# Reshaping a nanobody against an integrating conjugative element protein

The surface this nanobody covers brings together strands, loops and one side of a helix, with leucines and glycines alongside a few polar and charged residues. It belongs to an integrating conjugative element protein from Enterobacterales, possibly shown here as a single domain.

Target: SMGLPVETPEMTPGKVDDRALHLPGIGALYLVGDDPLSREWLTQHAARLKAMNAAGMVVNVKSDAGLQALQALAQGGLLSPASGTDLAVRLRLSHYPVLITETGLSQQVK

Starting nanobody: QVQLVESGGGLVQAEGSLRLSCLVSGDVPFIFYMGWYRQAPGKQREFVARINPNGGTEYADSVRGRFTISKDNSKKTLYLQMGSLQPEDTAVYYCRLSSFDSYWGQGTQVTVSS

Predicted complex (target, then binder):
């Protein structure tokens, strides 16, 4: 087992409005789950996320099969299952998918 | 409450090698990156290398191919393997943990003699 299942009760799939952040030195991190919205989002943005060297976190996933399916969509970027509870609480974040960078968080990947 | 303690610095001759270690202790927050920075006398602190939780690495151009960053999560330790050292690598090397706040170690001196 890779420590599955991973659950983040504080977060569900949904809309994330853009918000400014000031987190110098964090690079780029994105959060997804094993739901259809996350899969569509990752398919759409995987190449850009890989180009910016963004680390992927799978914050809700039941099985290794679900994780492997997401990994296949990431175009060679690595995804790690991990609880998103600390991030959700600290950033007051309720939904994924989302990209988090030093200057903000957004569902858009520019 | 988080503490970073570097070790492994010292005096080494040119073309030599050193391995720096950074032990992380205390209530460790969420980690976006861990990395190494250095500061030579009279210069500003500069980026050397960093590693994200998924193992992705980045290096300054000046050290690419000569230095390797790695981590051992079970030992809560970050490493910097430095090879082909040159006098211009002489600096105090600092471990950094990038979280919601930045955490820095006290530094370890690396001196490369010609």
């Amino acid at each position: 087992s890779m420590g599955l299942p991973v659950e983040t009760p504080e977060m569900t799939p949904g809309k994330v409005d853009d918000r400014a952040l000031h987190l110098p030195g964090i690079g780029a991190l994105y959060l997804v789950g094993d739901d259809p919205l996350s899969r569509e989002w990752l398919t759409q943005h995987a190449a850009r996320l890989k180009a910016m060297n963004a680390a992927g976190m799978v914050v809700n996933v039941k099985s290794d099969a679900g994780l492997q399916a997401l990994q296949a969509l990431a175009q060679g970027g690595l995804l790690s299952p991990a609880s998103g509870t600390d991030l959700a609480v600290r950033l007051r974040l309720s939904h994924y998918p989302v990209l988090i960078t030093e200057t903000g968080l957004s569902q858009q990947v520019k | 409450q988080v503490q970073l303690v570097e070790s492994g610095g010292g005096l080494v001759q040119a073309e030599g090698s050193l391995r720096l270690s950074c032990l992380v202790s205390g209530d460790v927050p969420f980690i976006f990156y861990m990395g190494w920075y250095r500061q030579a006398p009279g210069k500003q602190r500069e980026f050397v290398a960093r590693i994200n939780p998924n193992g992705g690495t980045e290096y300054a151009d000046s050290v690419r191919g000569r230095f390797t960053i790695s981590k051992d999560n079970s030992k809560k330790t970050l490493y910097l393997q430095m090879g082909s050292l040159q006098p211009e690598d002489t600096a105090v090397y600092y471990c950094r943990l990038s979280s919601f706040d930045s955490y820095w170690g006290q530094g370890t001196q690396v001196t490369v003699s010609s």

Every structure and outcome here comes from computation, not experiment. Numbering is sequential along each chain, with no antibody scheme. All substitutions are in the binder, and each variant is built on and compared with the baseline, the best design so far.

## 1. S98T and D101Y

Problem: What do S98T and D101Y do to CDR3?

Solution: They are predicted to weaken binding greatly, so the baseline stays. Binder S98 hydrogen-bonds to the backbone of target G25, while binder D101 grazes target R90. Threonine may crowd the loop, and tyrosine gives up a charge that complements arginine. The variant has no reliable pose, so neither idea can be checked.

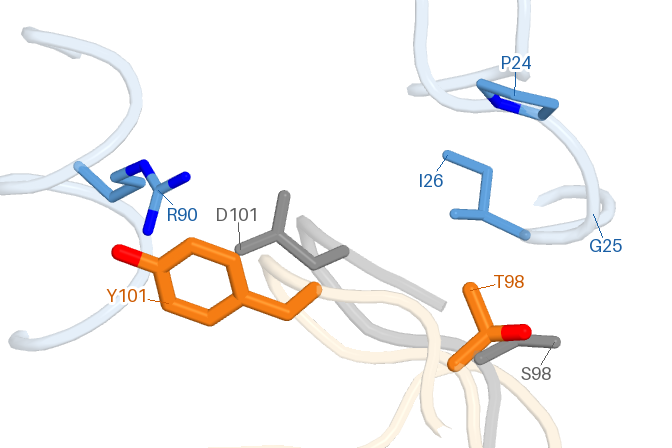
S98T and D101Y are overlaid on the baseline pose near target P24, G25, I26 and R90, with old side chains gray, new ones orange and target residues blue. Only one of the repeated predictions is pictured each time, with dashes for its possible hydrogen bonds; the text follows the consensus of the predictions, so the two can differ.

## 2. F30Y, R50S and T57N

Problem: How does F30Y in CDR1 fare with R50S and T57N in CDR2?

Solution: The set is computed to be highly unfavorable and is dropped. Binder F30 rests against target L29, M57 and L87, a greasy spot that may not suit tyrosine's hydroxyl. Binder R50 only brushes target G25 and G27, as binder T57 does target N53. No dependable placement emerges.

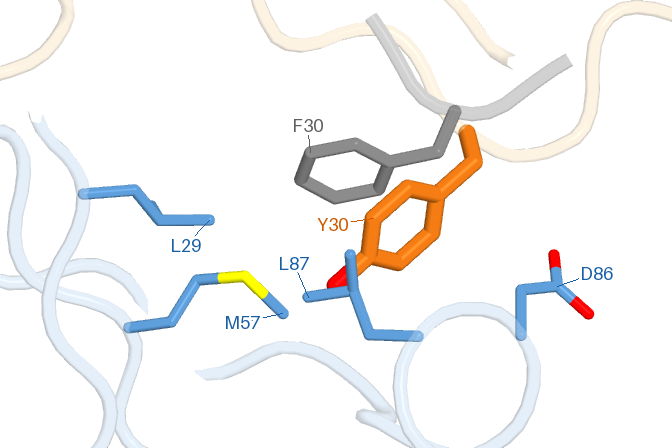
F30Y is overlaid on the baseline pose beside target L29, M57, D86 and L87.

## 3. F32I and F100D

Problem: What follows from F32I in CDR1 and F100D in CDR3?

Solution: Both together are expected to hurt badly, leaving the baseline unchanged. Binder F32 nestles against target I26, L29 and L87, and binder F100 against target L87, R90 and L91. Isoleucine offers less surface, and aspartate puts charge beside leucines, which may explain why the pose becomes uncertain.

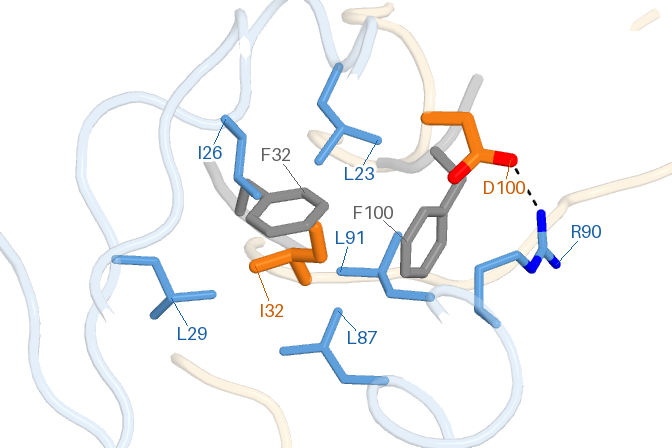
F32I and F100D appear with target L23, I26, L29, L87, R90 and L91.

## 4. P29S, N52K and E58D

Problem: What happens with P29S in CDR1 plus N52K and E58D in CDR2?

Solution: This variant is predicted to strengthen binding and becomes the baseline. Binder S29 skims target D86, where proline had no stable contact. Binder K52 loosens the contact asparagine had with target A55 and grazes target N53, while binder D58 gives up glutamate's hydrogen bond to that asparagine.

Elsewhere, binder P53 settles against target L29, but binder N54 loses its hydrogen bonds to target S80 and the G56 backbone. These mixed changes do not clearly explain the gain.

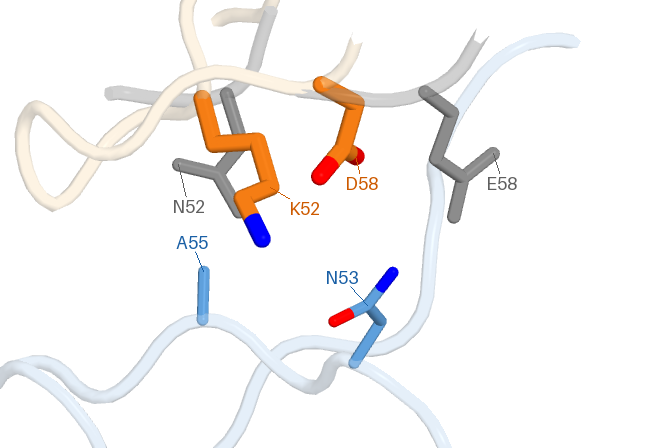
N52K and E58D are shown near target N53 and A55.

## 5. Y33T, N54G and R96L

Problem: What results from Y33T, N54G and R96L, one in each CDR?

Solution: The trio is computed to be unfavorable and is set aside. In the baseline, binder Y33 lies against target I26 and G27 and hydrogen-bonds to the G27 and A28 backbone. The pose now shifts, and threonine meets target G25 instead.

Binder N54 leans on target A55 and L78 and hydrogen-bonds to the L78 backbone, whereas glycine keeps only faint contact. Binder L96 loses arginine's light touch on target P24 and G25. Shorter side chains probably leave the interface less anchored.

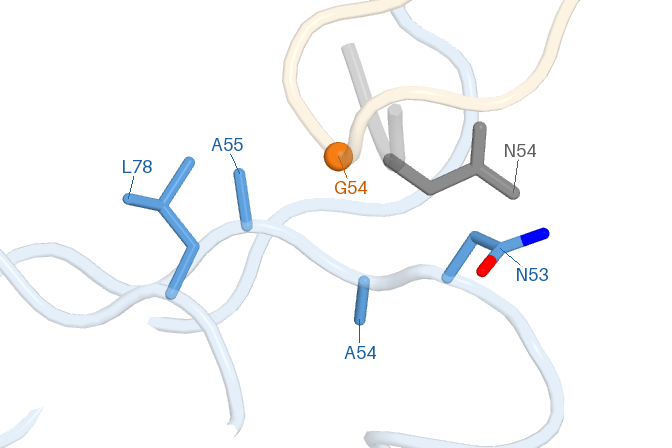
N54G is shown near target N53, A54, A55 and L78, with the old binder laid onto the new pose.

## 6. I31W and F100E

Problem: How does the binder respond to I31W in CDR1 and F100E in CDR3?

Solution: Predicted binding weakens sharply, and the baseline holds. Binder I31 and F100 both sit against target L87, with F100 extending to R90 and L91. Tryptophan may be too bulky, and glutamate, though it could pair with arginine, is a poor partner for leucines. The binder can no longer be placed reliably.

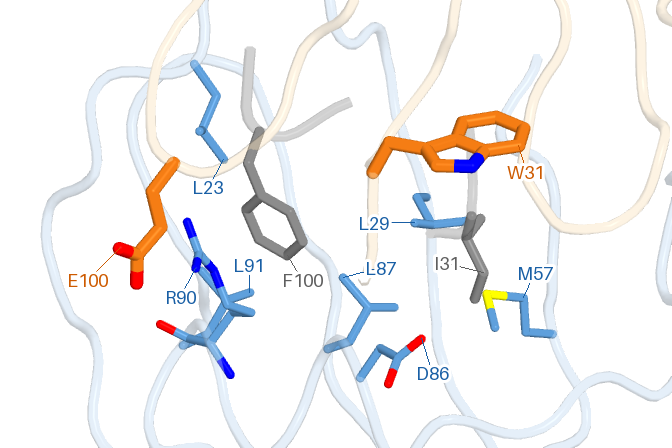
I31W and F100E appear with target L23, L29, M57, D86, L87, R90 and L91.

## 7. F30Y and Y33D

Problem: What do F30Y and Y33D do to CDR1?

Solution: A large unfavorable effect is computed, so neither is kept. In this baseline, binder F30 only skims target D86, while binder Y33 spans target I26 to A28. Aspartate lacks the ring and reach of tyrosine and may be repelled by backbone carbonyls. With the pose unresolved, F30Y's share is unknown.

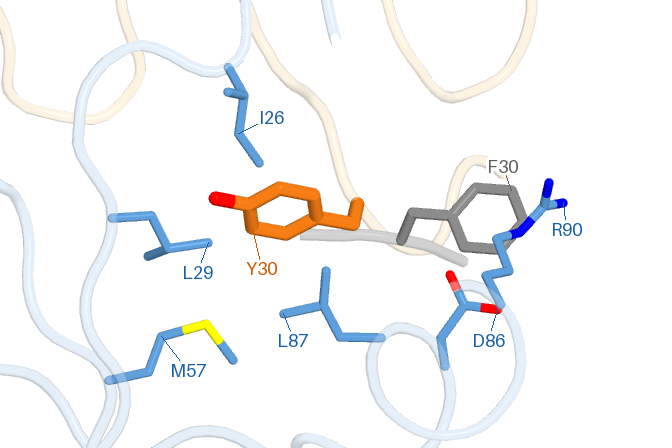
F30Y is shown among target I26, L29, M57, D86, L87 and R90.

## 8. G55A and S99N

Problem: What is the effect of G55A in CDR2 with S99N in CDR3?

Solution: They are expected to hurt severely and are discarded. Binder G55 just reaches target L78, and binder S99 just reaches target I26. Such light contacts do not explain the loss of a trustworthy pose. Glycine may permit a turn that alanine strains.

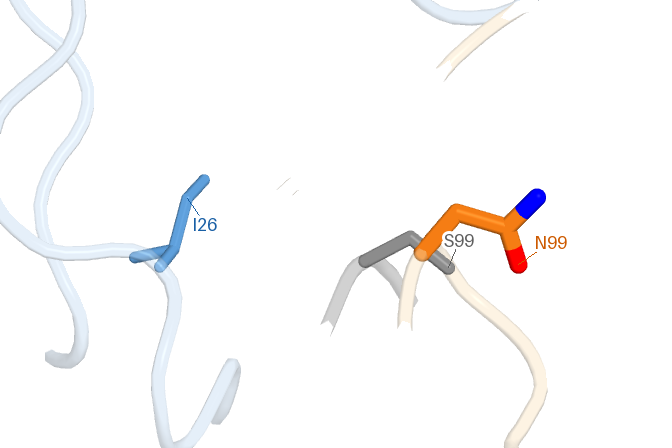
S99N is shown next to target I26.

## 9. F30R and G55L

Problem: How does F30R in CDR1 combine with G55L in CDR2?

Solution: The pair is predicted to weaken binding markedly, and the baseline remains. Binder F30 grazes target D86, which could attract arginine, but nearby target R90 could repel it. Leucine at binder 55, close to target L78, again removes glycine's backbone freedom. No convincing pose is available to test either explanation.

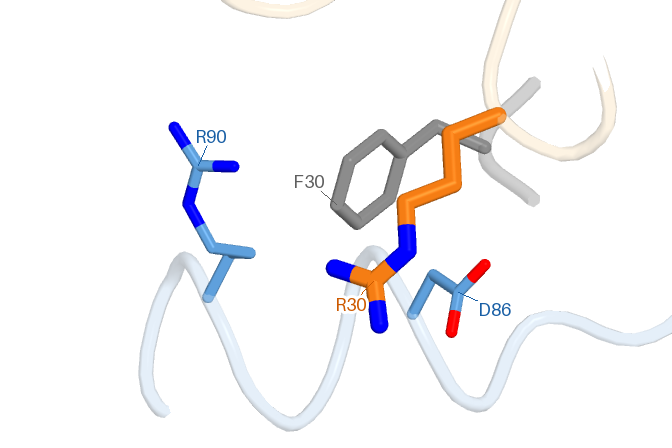
F30R is shown near target D86 and R90.

## 10. Y33L, N54S and S102L

Problem: What comes of Y33L, N54S and S102L, spread across the CDRs?

Solution: The combination is computed to be very unfavorable and goes no further. Leucine cannot reproduce binder Y33's side-chain hydrogen bonding along the target loop, and serine may fall short of binder N54's bond to the target L78 backbone. Binder S102 has only a glancing contact with target P24. The variant's placement is uncertain.

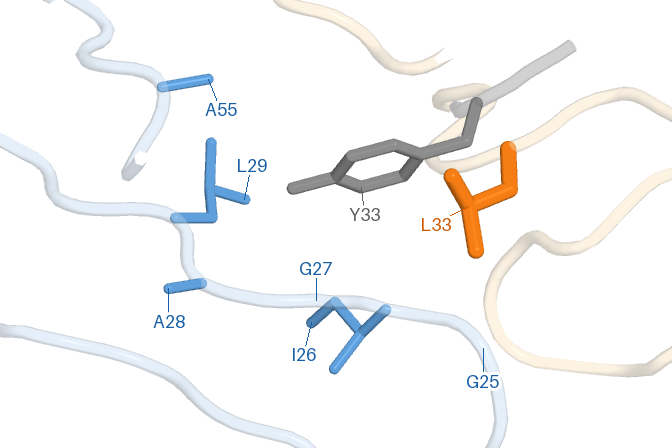
Y33L appears with target G25, I26, G27, A28, L29 and A55.

## 11. M34L and P53F

Problem: What happens with M34L in CDR1 and P53F in CDR2?

Solution: These substitutions are expected to help, and both enter the baseline. Binder P53 meets only target L29, whereas phenylalanine also covers target A55, G56 and M57. Burying more of this nonpolar strand surface is a plausible reason for the gain.

Binder position 34 has no lasting target contact either way, though it could act indirectly. Binder Y33 also leaves target G27 and hydrogen-bonds to the G25 backbone.

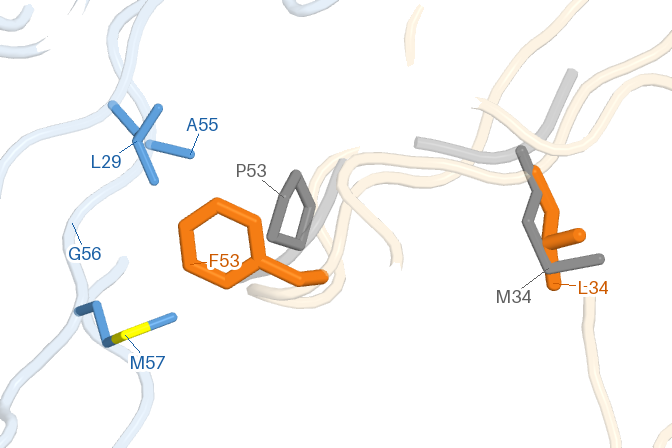
M34L and P53F are shown with target L29, A55, G56 and M57.

## 12. F32L, Y33T and F53S

Problem: How do F32L and Y33T in CDR1 fare alongside F53S in CDR2?

Solution: A steep loss of binding is predicted, so the baseline stands. Three aromatic rings go at once: binder F32 from target I26, L29 and L87, binder Y33 from target G25, and binder F53 from the target strands. The smaller replacements probably cover too little surface, and no clear pose survives.

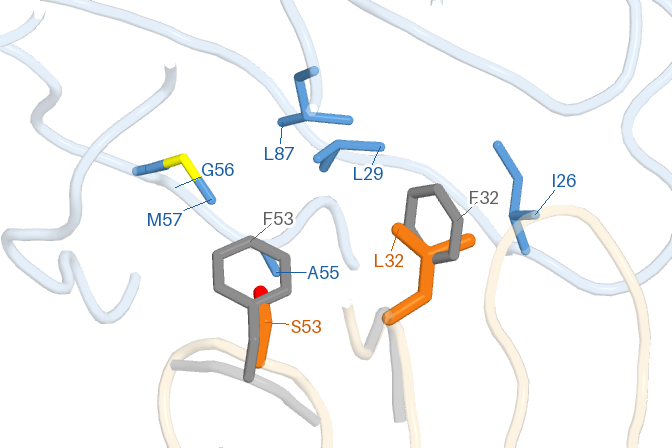
F32L and F53S are overlaid on the baseline pose with target I26, L29, A55, G56, M57 and L87.

## 13. S29E and F53P

Problem: What follows from S29E in CDR1 and F53P in CDR2?

Solution: The variant is computed to be favorable and takes over as the baseline. Binder S29 sits against target D86, whereas the longer, negatively charged glutamate lies along target R90 and forms a salt bridge with it.

Proline at binder 53 keeps target L29 and A55 but releases G56 and M57. Binder F30 regains target L29, and binder Y33 trades its G25 hydrogen bond for contact with target G27. The salt bridge may drive the gain, but its effect is not isolated.

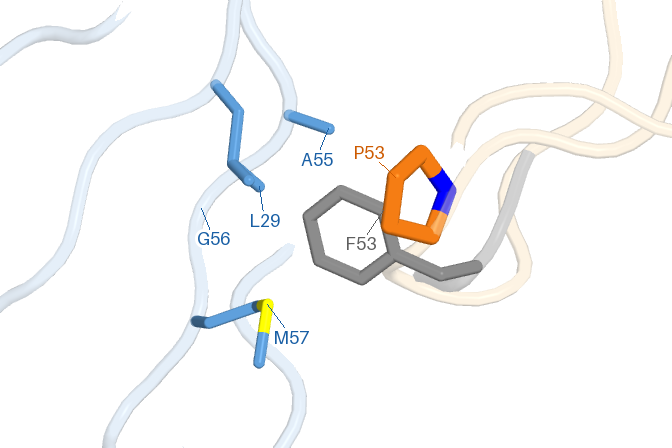
F53P is shown against target L29, A55, G56 and M57.

## 14. F32A and S98E

Problem: What do F32A in CDR1 and S98E in CDR3 do together?

Solution: They are expected to hurt a great deal and are not retained. Alanine would leave a gap where binder F32 meets target I26, L29 and L87. Glutamate is probably too long and too charged to copy binder S98's hydrogen bond to the target G25 backbone. The modelled pose is unreliable.

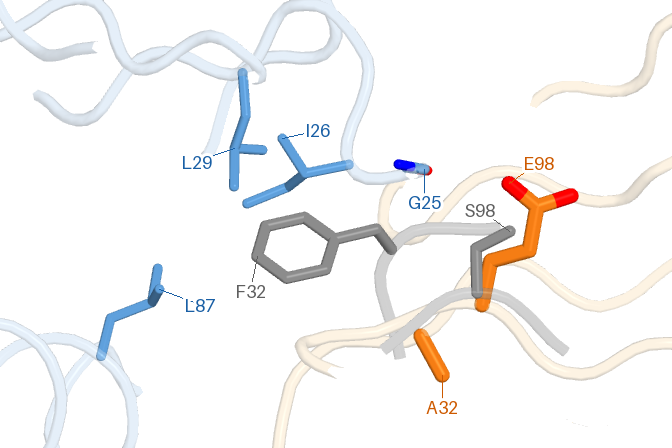
F32A and S98E appear with target G25, I26, L29 and L87.

## 15. F32L, P53S and F100L

Problem: How does the binder respond to F32L, P53S and F100L, one per CDR?

Solution: The computed effect is strongly unfavorable, and the baseline is kept. Leucine stays nonpolar but may not match the flat rings of binder F32, against target I26, L29 and L87, or binder F100, now against target L23, R90 and L91. Serine also replaces binder P53's rigid, nonpolar contact with target L29 and A55. No settled pose results.

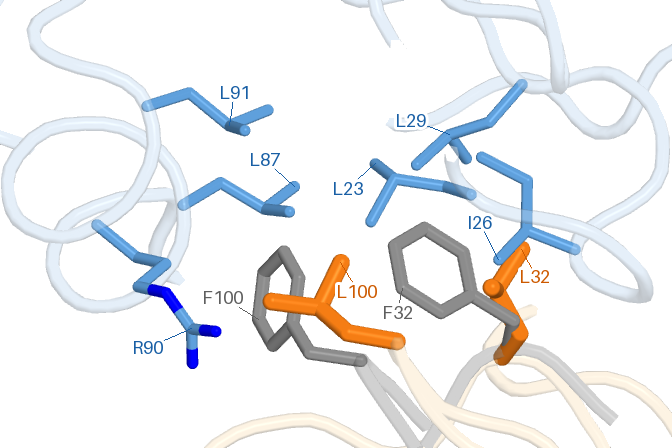
F32L and F100L are overlaid on the baseline pose among target L23, I26, L29, L87, R90 and L91.

## 16. F32M and Y33H

Problem: What is the effect of F32M and Y33H in CDR1?

Solution: Binding is predicted to weaken substantially, so neither is adopted. Flexible methionine may fill binder F32's hydrophobic site less well. Histidine is smaller and more polar than binder Y33, which lies along target I26 and G27. The pose is again in doubt.

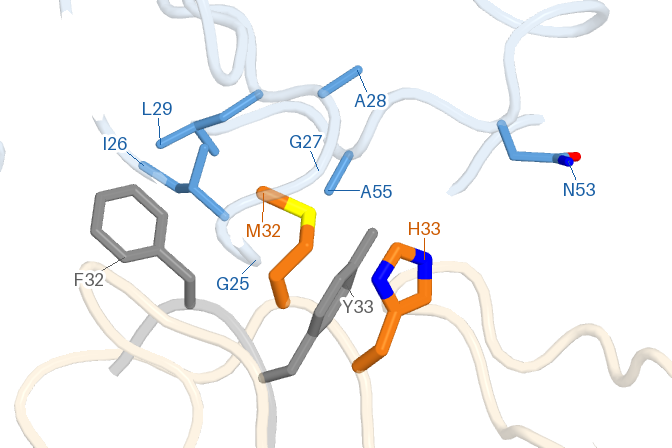
F32M and Y33H appear with target G25, I26, G27, A28, L29, N53 and A55.

## What the predictions favor

The best design is variant 13, which differs from the start by P29E, M34L, N52K and E58D. It has a confidently modelled interface and is predicted to bind far better than the start.

Final nanobody: QVQLVESGGGLVQAEGSLRLSCLVSGDVEFIFYLGWYRQAPGKQREFVARIKPNGGTDYADSVRGRFTISKDNSKKTLYLQMGSLQPEDTAVYYCRLSSFDSYWGQGTQVTVSS

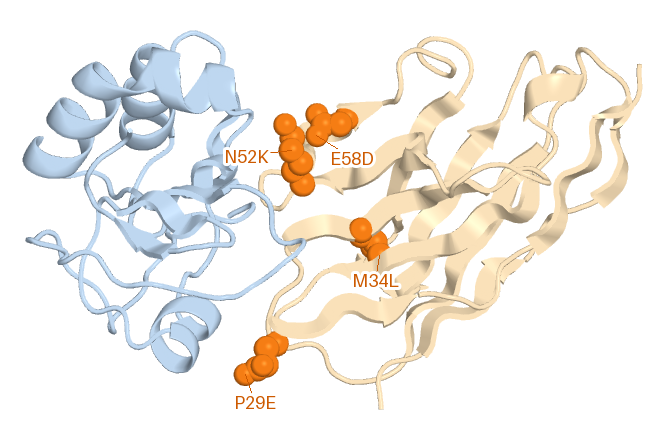
The whole final complex shows the target in pale blue, the binder in pale orange and side chains that differ from the start as orange spheres.

The predictions favor an aromatic center: binder F30 and F32 over target L29 and L87, binder Y33 along target I26 and G27, and binder F100 against target L23, R90 and L91. Binder 53 appears to need a nonpolar ring, proline or phenylalanine, facing target L29 and A55.

Around that center, they favor polar partners. Binder E29 pairs with target R90, and binder K52 and D58 both hydrogen-bond to target N53 in the final model. Binder N54 and S98 bond to the target backbone at L78 and G25.

The predictions argue against shrinking the aromatics, putting charge beside the target's leucines, or enlarging binder G55 and S98. Because every variant combines substitutions, these preferences are inferred from patterns, and none is established for a single position.